# A nanobody against an ABM domain-containing protein from Actinomycetes

The surface covered by the nanobody is a helical face of the target and the β-strands beside it, with a mixture of hydrophobic and charged side chains. All structures here are predicted, and every statement about binding is inferred from them without measurement.

Target sequence: MITFVNRFTLTGEAEEFEKAFDSTAAFLRAQPGLIKYTLSRQLDEPTSYINIALWESADALRAALAHPDFGNHAKAMRGLAESQGAVFGPRLSFDAPVAEAA

Starting nanobody: EVQLVESGGGLVQPGGSLRLSCAASGRTSSLYYMGWFRQAPGKGRELVASIDLDKGSTYYPDSVEGRFTISRDNAKRMVYLQMNSLRAEDTAVYYCAASENPGSDFLYDYWGQGTQVTVSS

Predicted complex (target, then binder):
């Protein structure tokens, strides 16, 4: 399990960026190996966003980002934000207990 | 805009060698990484080598480590893949790729047309 972190700095409108991100995310949700993601906006700097995505493996992430259709989906985001991505392996973690269903 | 053109693919016997070339043209000064991917029929694209164009550091997955070597010639805007000790499982279309992403070799923005490598007796 690995973490893909992508930081965005808006160069366009936030609403349009979030729509473009969601379109790209729809493609990625269909690819093997995506576990979860959260796009977050920095509270004290609203032109800054971070996406934190969990993938089953580095190979799964590489295959998804190398898919011929990914570039088409990501193109709109490049027109609306600068981005910098990096990949991380787990070192320390904690999961709070999940409440049991009744 | 960047254009990538691969060459050097072909038919080779098991244990043989091939050298692939990738010519980059256009705004190549914006590139941080170049790499080689391969795609066998019915499979996704798999990275087989990448190079940091500034630092010169390289990456290879275990499946090709010690057999494949990526290199560059910045003056000619060329990237090469030397493939040695080829096996039948190396049969694939090989793509050159280039990235404007400075933080990792996972995201590639430009792709070549592909060149076929076939390893068979």

Residues are numbered sequentially along each chain, without an antibody numbering scheme. In the starting model, the nanobody's framework residues F37, R45 and W111 lie against target A66, and its L47 against target R62. The other main contacts come from the CDR3 loop. Each design is made from the template, the best design so far, and compared with it.

## The rim of the interface and target R62

The predicted effect of D109E, in CDR3, is neutral for binding. Nanobody D109 forms a salt bridge with target R78, while the longer glutamate only rests against that arginine. The lost ion pair carries no evident cost, and the template is unchanged.

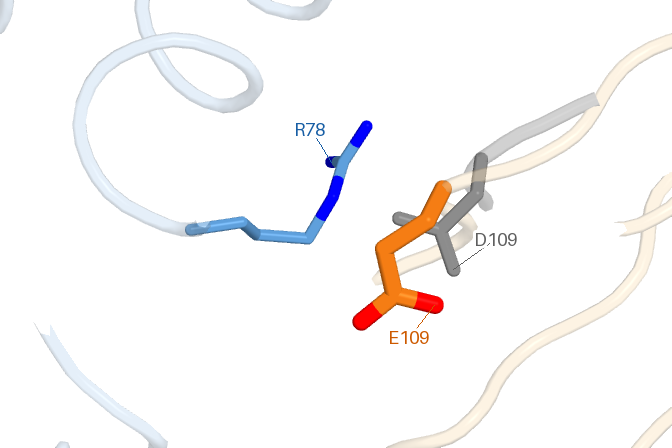
D109E beside target R78, with the old side chain in gray, the new one in orange and target residues in blue. The close-ups each come from a single predicted structure, whose polar contacts are dashed; the text goes by what most predictions agree on, which may be fewer bonds.

One would expect the S57T variant to bind just as tightly as the template. Neither serine nor threonine at this CDR2 position holds a contact with the target, so the added methyl group presumably has nothing to engage. Serine stays.

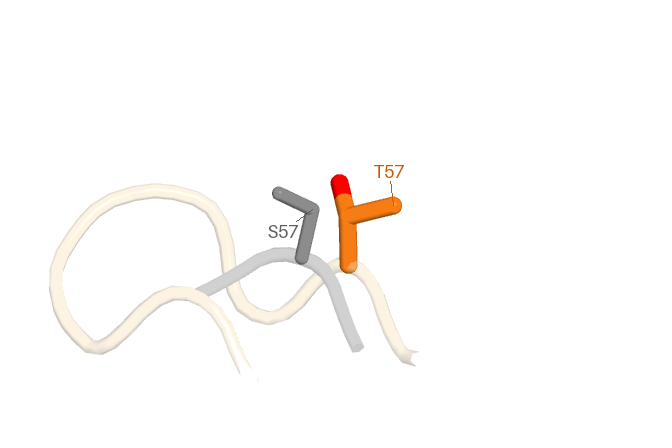
S57T, with no target residue near enough to be drawn.

Per the model, N101S probably leaves recognition of the target intact. The CDR3 asparagine only grazes target S83, and the shorter serine makes no lasting contact. A backbone hydrogen bond between nanobody D105 and target R62 also disappears, apparently without penalty. The replacement is not adopted.

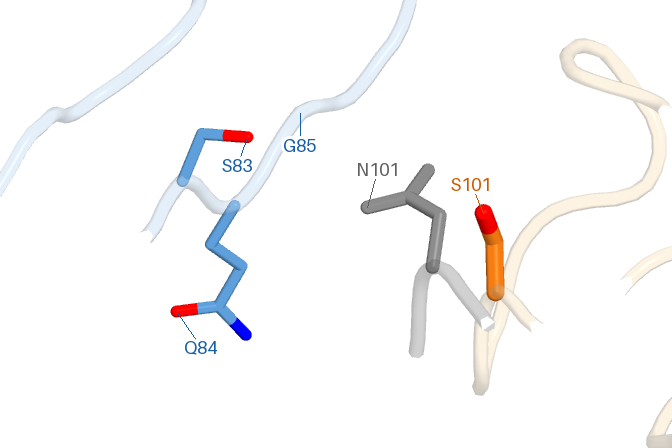
N101S near target S83, Q84 and G85.

With the template as the baseline, D105Q lowers predicted affinity. The CDR3 aspartate has both a salt bridge and a backbone hydrogen bond with target R62. Glutamine is polar but uncharged, and the variant cannot be placed reliably on the target. Loss of the ion pair is a likely cause, and D105 remains.

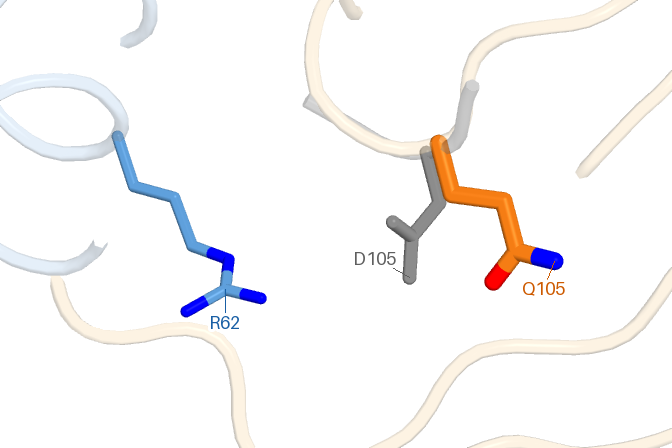
D105Q beside target R62.

Should Y59F be made in CDR2, recognition is expected to deteriorate. Tyrosine and phenylalanine both brush target R62, so the contacts do not explain why removing the hydroxyl matters. The template keeps tyrosine.

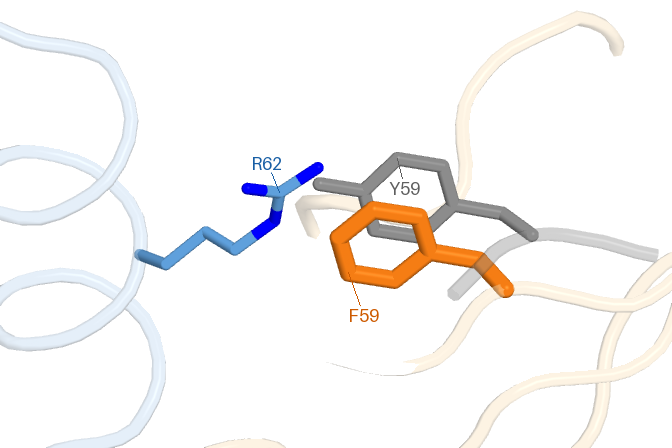
Y59F near target R62.

Checked computationally, D105K looks like a large downgrade. Lysine puts a positive charge where aspartate pairs with target R62, and the model finds no dependable binding arrangement. Repulsion may compound the loss of the salt bridge, and the replacement is dropped.

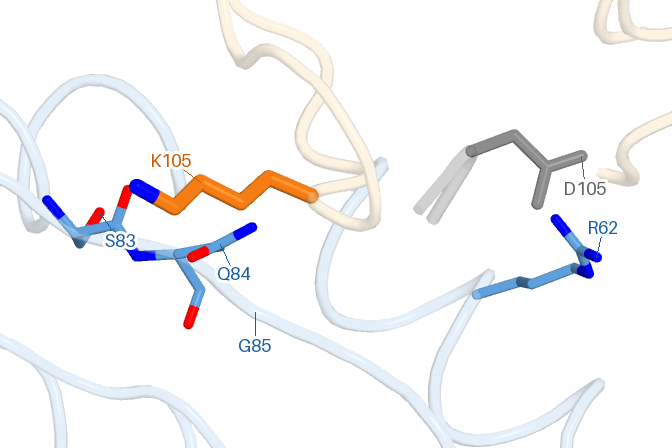
D105K, with the variant laid onto the earlier design's pose, shown with target R62, S83, Q84 and G85.

## The strand from E82 to V87 and the adjoining helix

The predicted effect of N101D+S104T is favorable for binding. Where nanobody N101 only skims target S83, D101 lies against Q84 and hydrogen-bonds to the backbone of G85. Nanobody S104 lightly touches target G85, A86 and V87, whereas T104 settles against G85. The neighboring P102 also gains contact with target Q84.

A carboxylate is a good acceptor for a backbone NH, and threonine offers more surface than serine, so either could help seat the loop along the strand. Their contributions cannot be separated, and the double variant becomes the template.

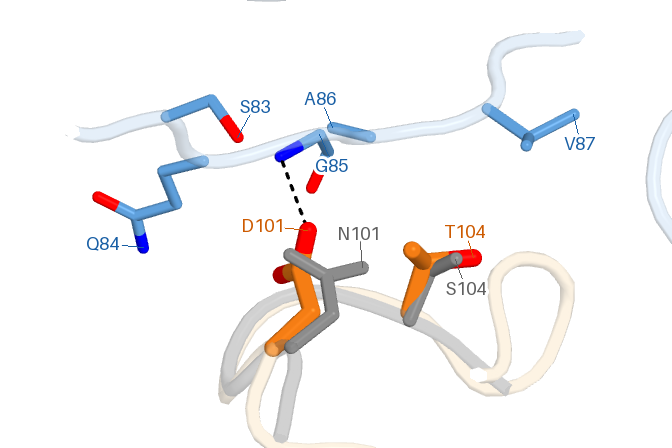
N101D+S104T along target S83, Q84, G85, A86 and V87.

One would expect the G103Y variant to bind about as tightly as this template. The CDR3 glycine has glancing contacts with target Q84, G85 and A86, while tyrosine rests firmly on Q84. However, nanobody D101 and P102 lose their contacts with Q84, and D101 loses its hydrogen bond to G85. Gain and loss may cancel, and glycine stays.

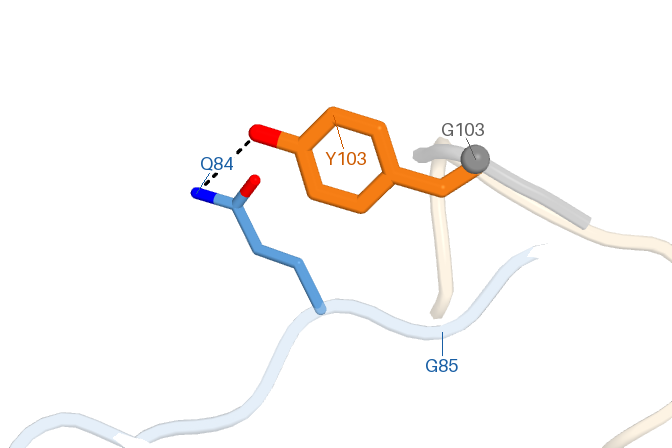
G103Y beside target Q84 and G85.

Per the model, D101N+F106G probably impairs recognition severely. The first replacement removes the carboxylate that meets target Q84 and G85. The second removes a CDR3 ring nestled among target A58, L61, R62 and V87, and the resulting complex is too uncertain to interpret. Emptying that largely hydrophobic site is a plausible cause, although this design does not isolate it. Neither replacement is retained.

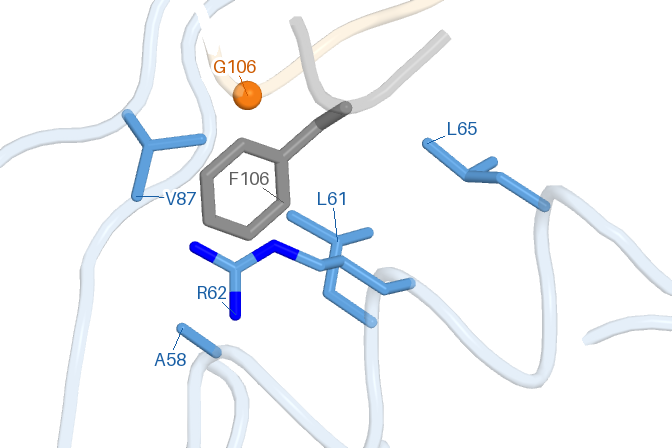
F106G with target A58, L61, R62, L65 and V87.

Relative to the template, D105Y sharply lowers predicted affinity. A bulky neutral ring cannot reproduce the aspartate's salt bridge with target R62, and no trustworthy placement emerges. As with glutamine and lysine, the missing negative charge is a likely factor, so D105 is kept.

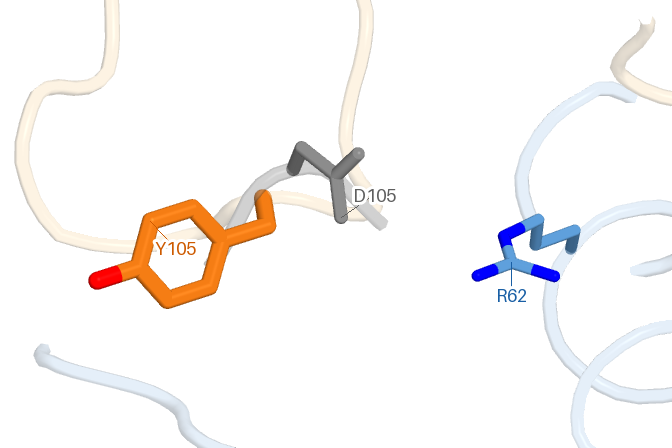
D105Y beside target R62.

## The hydrophobic center and its borders

Should L107W be made in CDR3, recognition is expected to improve. In the current template, the leucine contacts target F4 and L65. Tryptophan instead lies against F70, A74, M77 and R78 on the helical face. Its broad indole ring probably covers more nonpolar surface, including the aliphatic stem of the arginine. This design becomes the template.

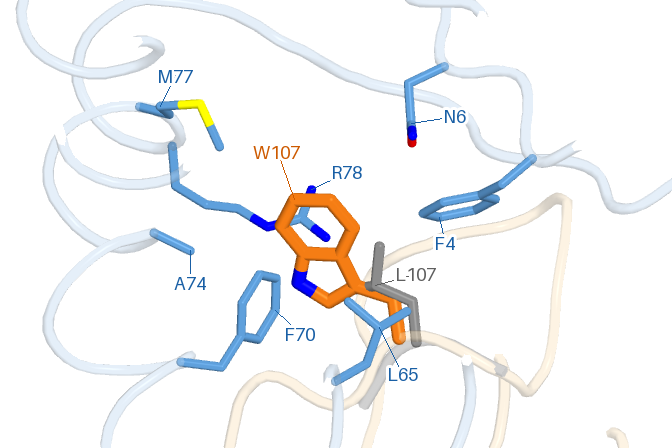
L107W among target F4, N6, L65, F70, A74, M77 and R78.

Checked computationally, F106L looks like a major downgrade. Phenylalanine contacts target A58, L61, R62 and V87, but leucine leaves these for F4. Nanobody D101 and P102 also lose their hold on the target strand. Hydrophobicity alone thus seems insufficient, and the ring's reach and flat shape may help position the whole loop. F106 remains.

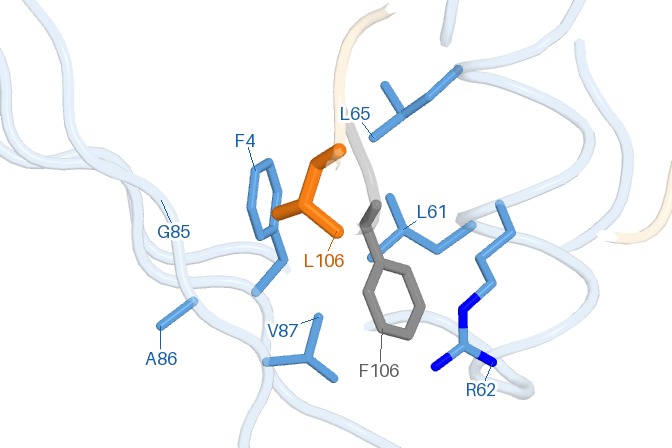
F106L with target F4, L61, R62, L65, G85, A86 and V87.

The predicted effect of Y59F+G103K is strongly unfavorable for binding. Nanobody Y59 now rests against target R62, which phenylalanine only brushes. Lysine at 103 retains just a light touch on target Q84, and the strand contacts of nanobody D101 and P102 are lost. Y59F is already unfavorable alone in an earlier template, so the drop cannot be assigned to lysine alone. Both replacements are discarded.

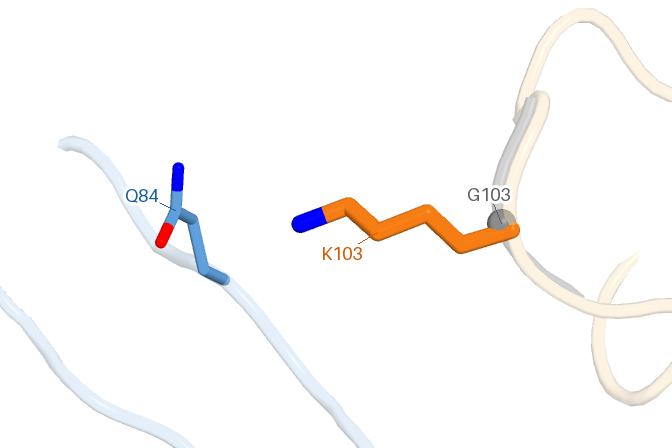
G103K near target Q84, with the old binder laid onto the new pose.

One would expect the D105T variant to bind far more weakly than the template. Threonine is close to aspartate in size but uncharged, and it keeps no stable contact with target R62 or any other target residue. The strand contacts of nanobody D101 and P102 go as well, suggesting that the salt bridge helps hold the loop in register. Aspartate stays.

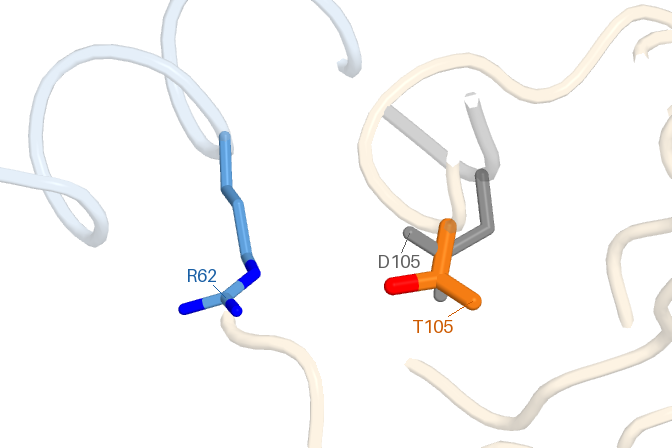
D105T beside target R62.

Per the model, F106M probably impairs recognition. Methionine preserves the contacts with target L61, R62 and V87 but misses A58. The drop is milder than with leucine, perhaps because the longer, flexible chain follows more of the ring's footprint. The template retains phenylalanine.

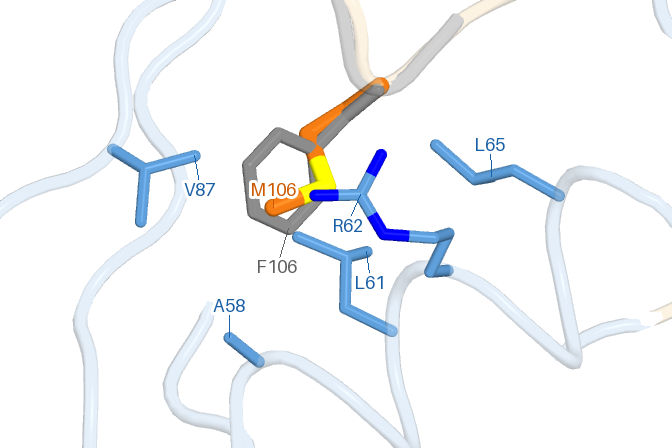
F106M with target A58, L61, R62, L65 and V87.

With the template as the baseline, W107F greatly lowers predicted affinity. The smaller ring still meets target F70 and A74 but no longer reaches M77 or R78. Nanobody Y59 also loses contact with target R62, and D101 with Q84 and G85. Together with the leucine comparison, this suggests that the site needs the full breadth of tryptophan, which is kept.

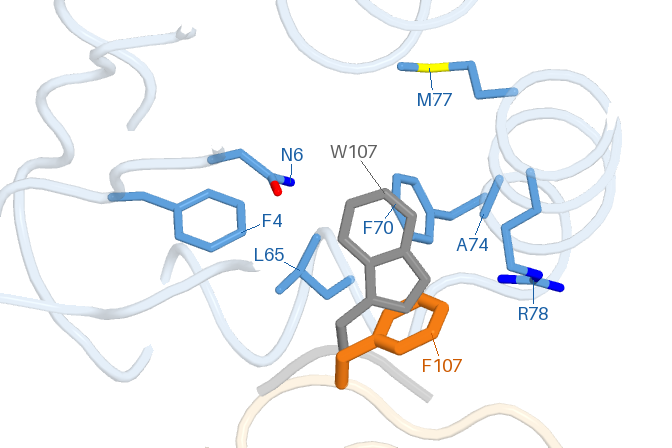
W107F among target F4, N6, L65, F70, A74, M77 and R78.

## The charged edge from K75 to E82

Should P102R be made in CDR3, recognition is expected to improve. Proline rests on target Q84. Arginine keeps that contact and adds a salt bridge to E82 and a backbone-to-backbone hydrogen bond with S83. Unlike proline, it has a backbone NH to donate, so both main chain and side chain may contribute.

Elsewhere, nanobody E100 gains a salt bridge with target R78, D101 a hydrogen bond to S83, and W107 a contact with F8, while Y59 loses its contact with R62. This design becomes the template.

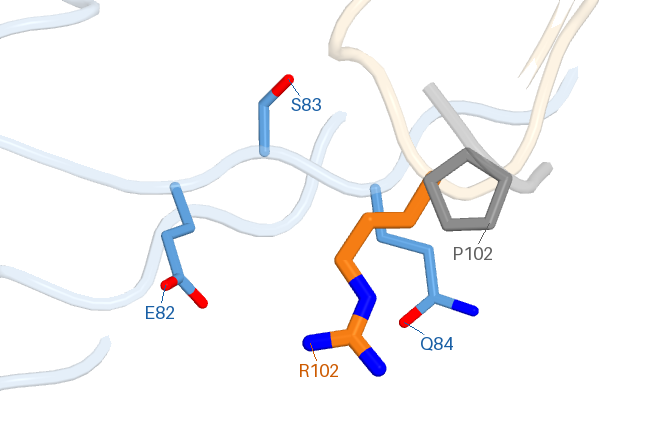
P102R beside target E82, S83 and Q84.

Checked computationally in this template, D109E looks like an upgrade. Aspartate contacts target R78 and forms a salt bridge with it. Glutamate keeps the bridge and, being one methylene longer, also reaches A74 and K75. Nanobody Y110 gains contact with target K75, D101 with S83 and W107 with F4. The losses are nanobody E100's salt bridge with R78 and the contacts of L47 with R62 and W107 with N6.

The same replacement is neutral in the starting nanobody, so the intervening CDR3 changes probably position the loop to use the extra length. E109 is carried forward.

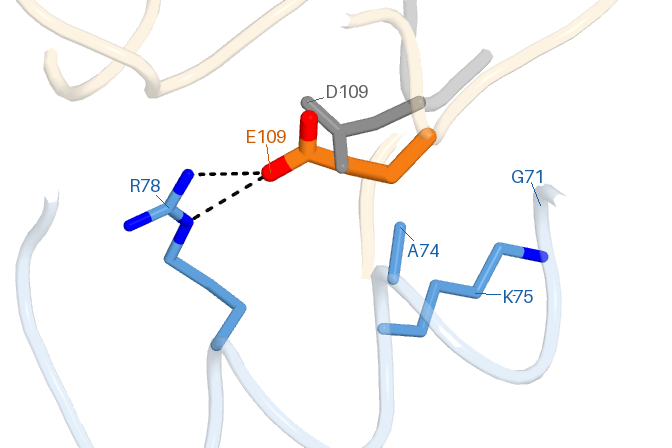
D109E with target G71, A74, K75 and R78.

## The complete interface

The best design overall carries N101D+P102R+S104T+L107W+D109E, all in CDR3. It is predicted to bind far better than the starting nanobody, and its interface is modelled with confidence.

Final nanobody: EVQLVESGGGLVQPGGSLRLSCAASGRTSSLYYMGWFRQAPGKGRELVASIDLDKGSTYYPDSVEGRFTISRDNAKRMVYLQMNSLRAEDTAVYYCAASEDRGTDFWYEYWGQGTQVTVSS

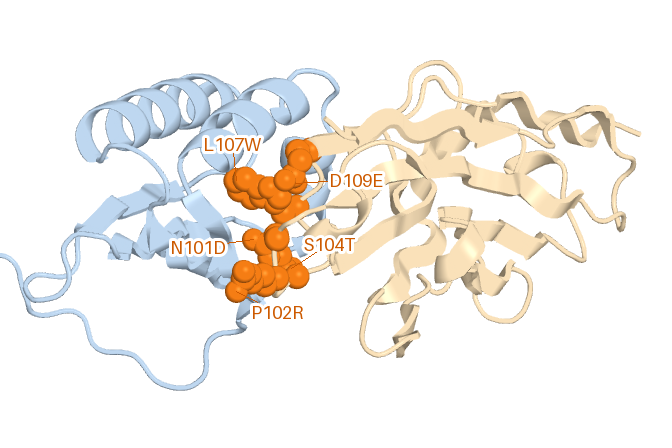
The whole final complex, with the target in pale blue, the nanobody in pale orange and side chains that differ from the start as orange spheres.

The predictions favor a nanobody with an acidic residue followed by two aromatic ones at the center of CDR3. D105 pairs with target R62, F106 fills the site formed by A58, L61, R62 and V87, and W107 spans F4, F70, A74 and M77. Framework residues F37, R45 and W111 support the loop by covering target A66.

Around this center, the models favor backbone hydrogen bonding and complementary charge. Nanobody D101 and T104, tested as a pair, follow the target strand from S83 to G85. R102 pairs with target E82 and bonds to the backbone of S83. With the rest of this loop in place, glutamate at 109 is preferred for reaching target A74, K75 and R78.

The predictions argue against neutral or positive side chains at nanobody position 105, smaller or nonaromatic ones at 106, and anything smaller than tryptophan among those tried at 107. They also favor keeping the hydroxyl of Y59, and give no reason to enlarge S57 or G103.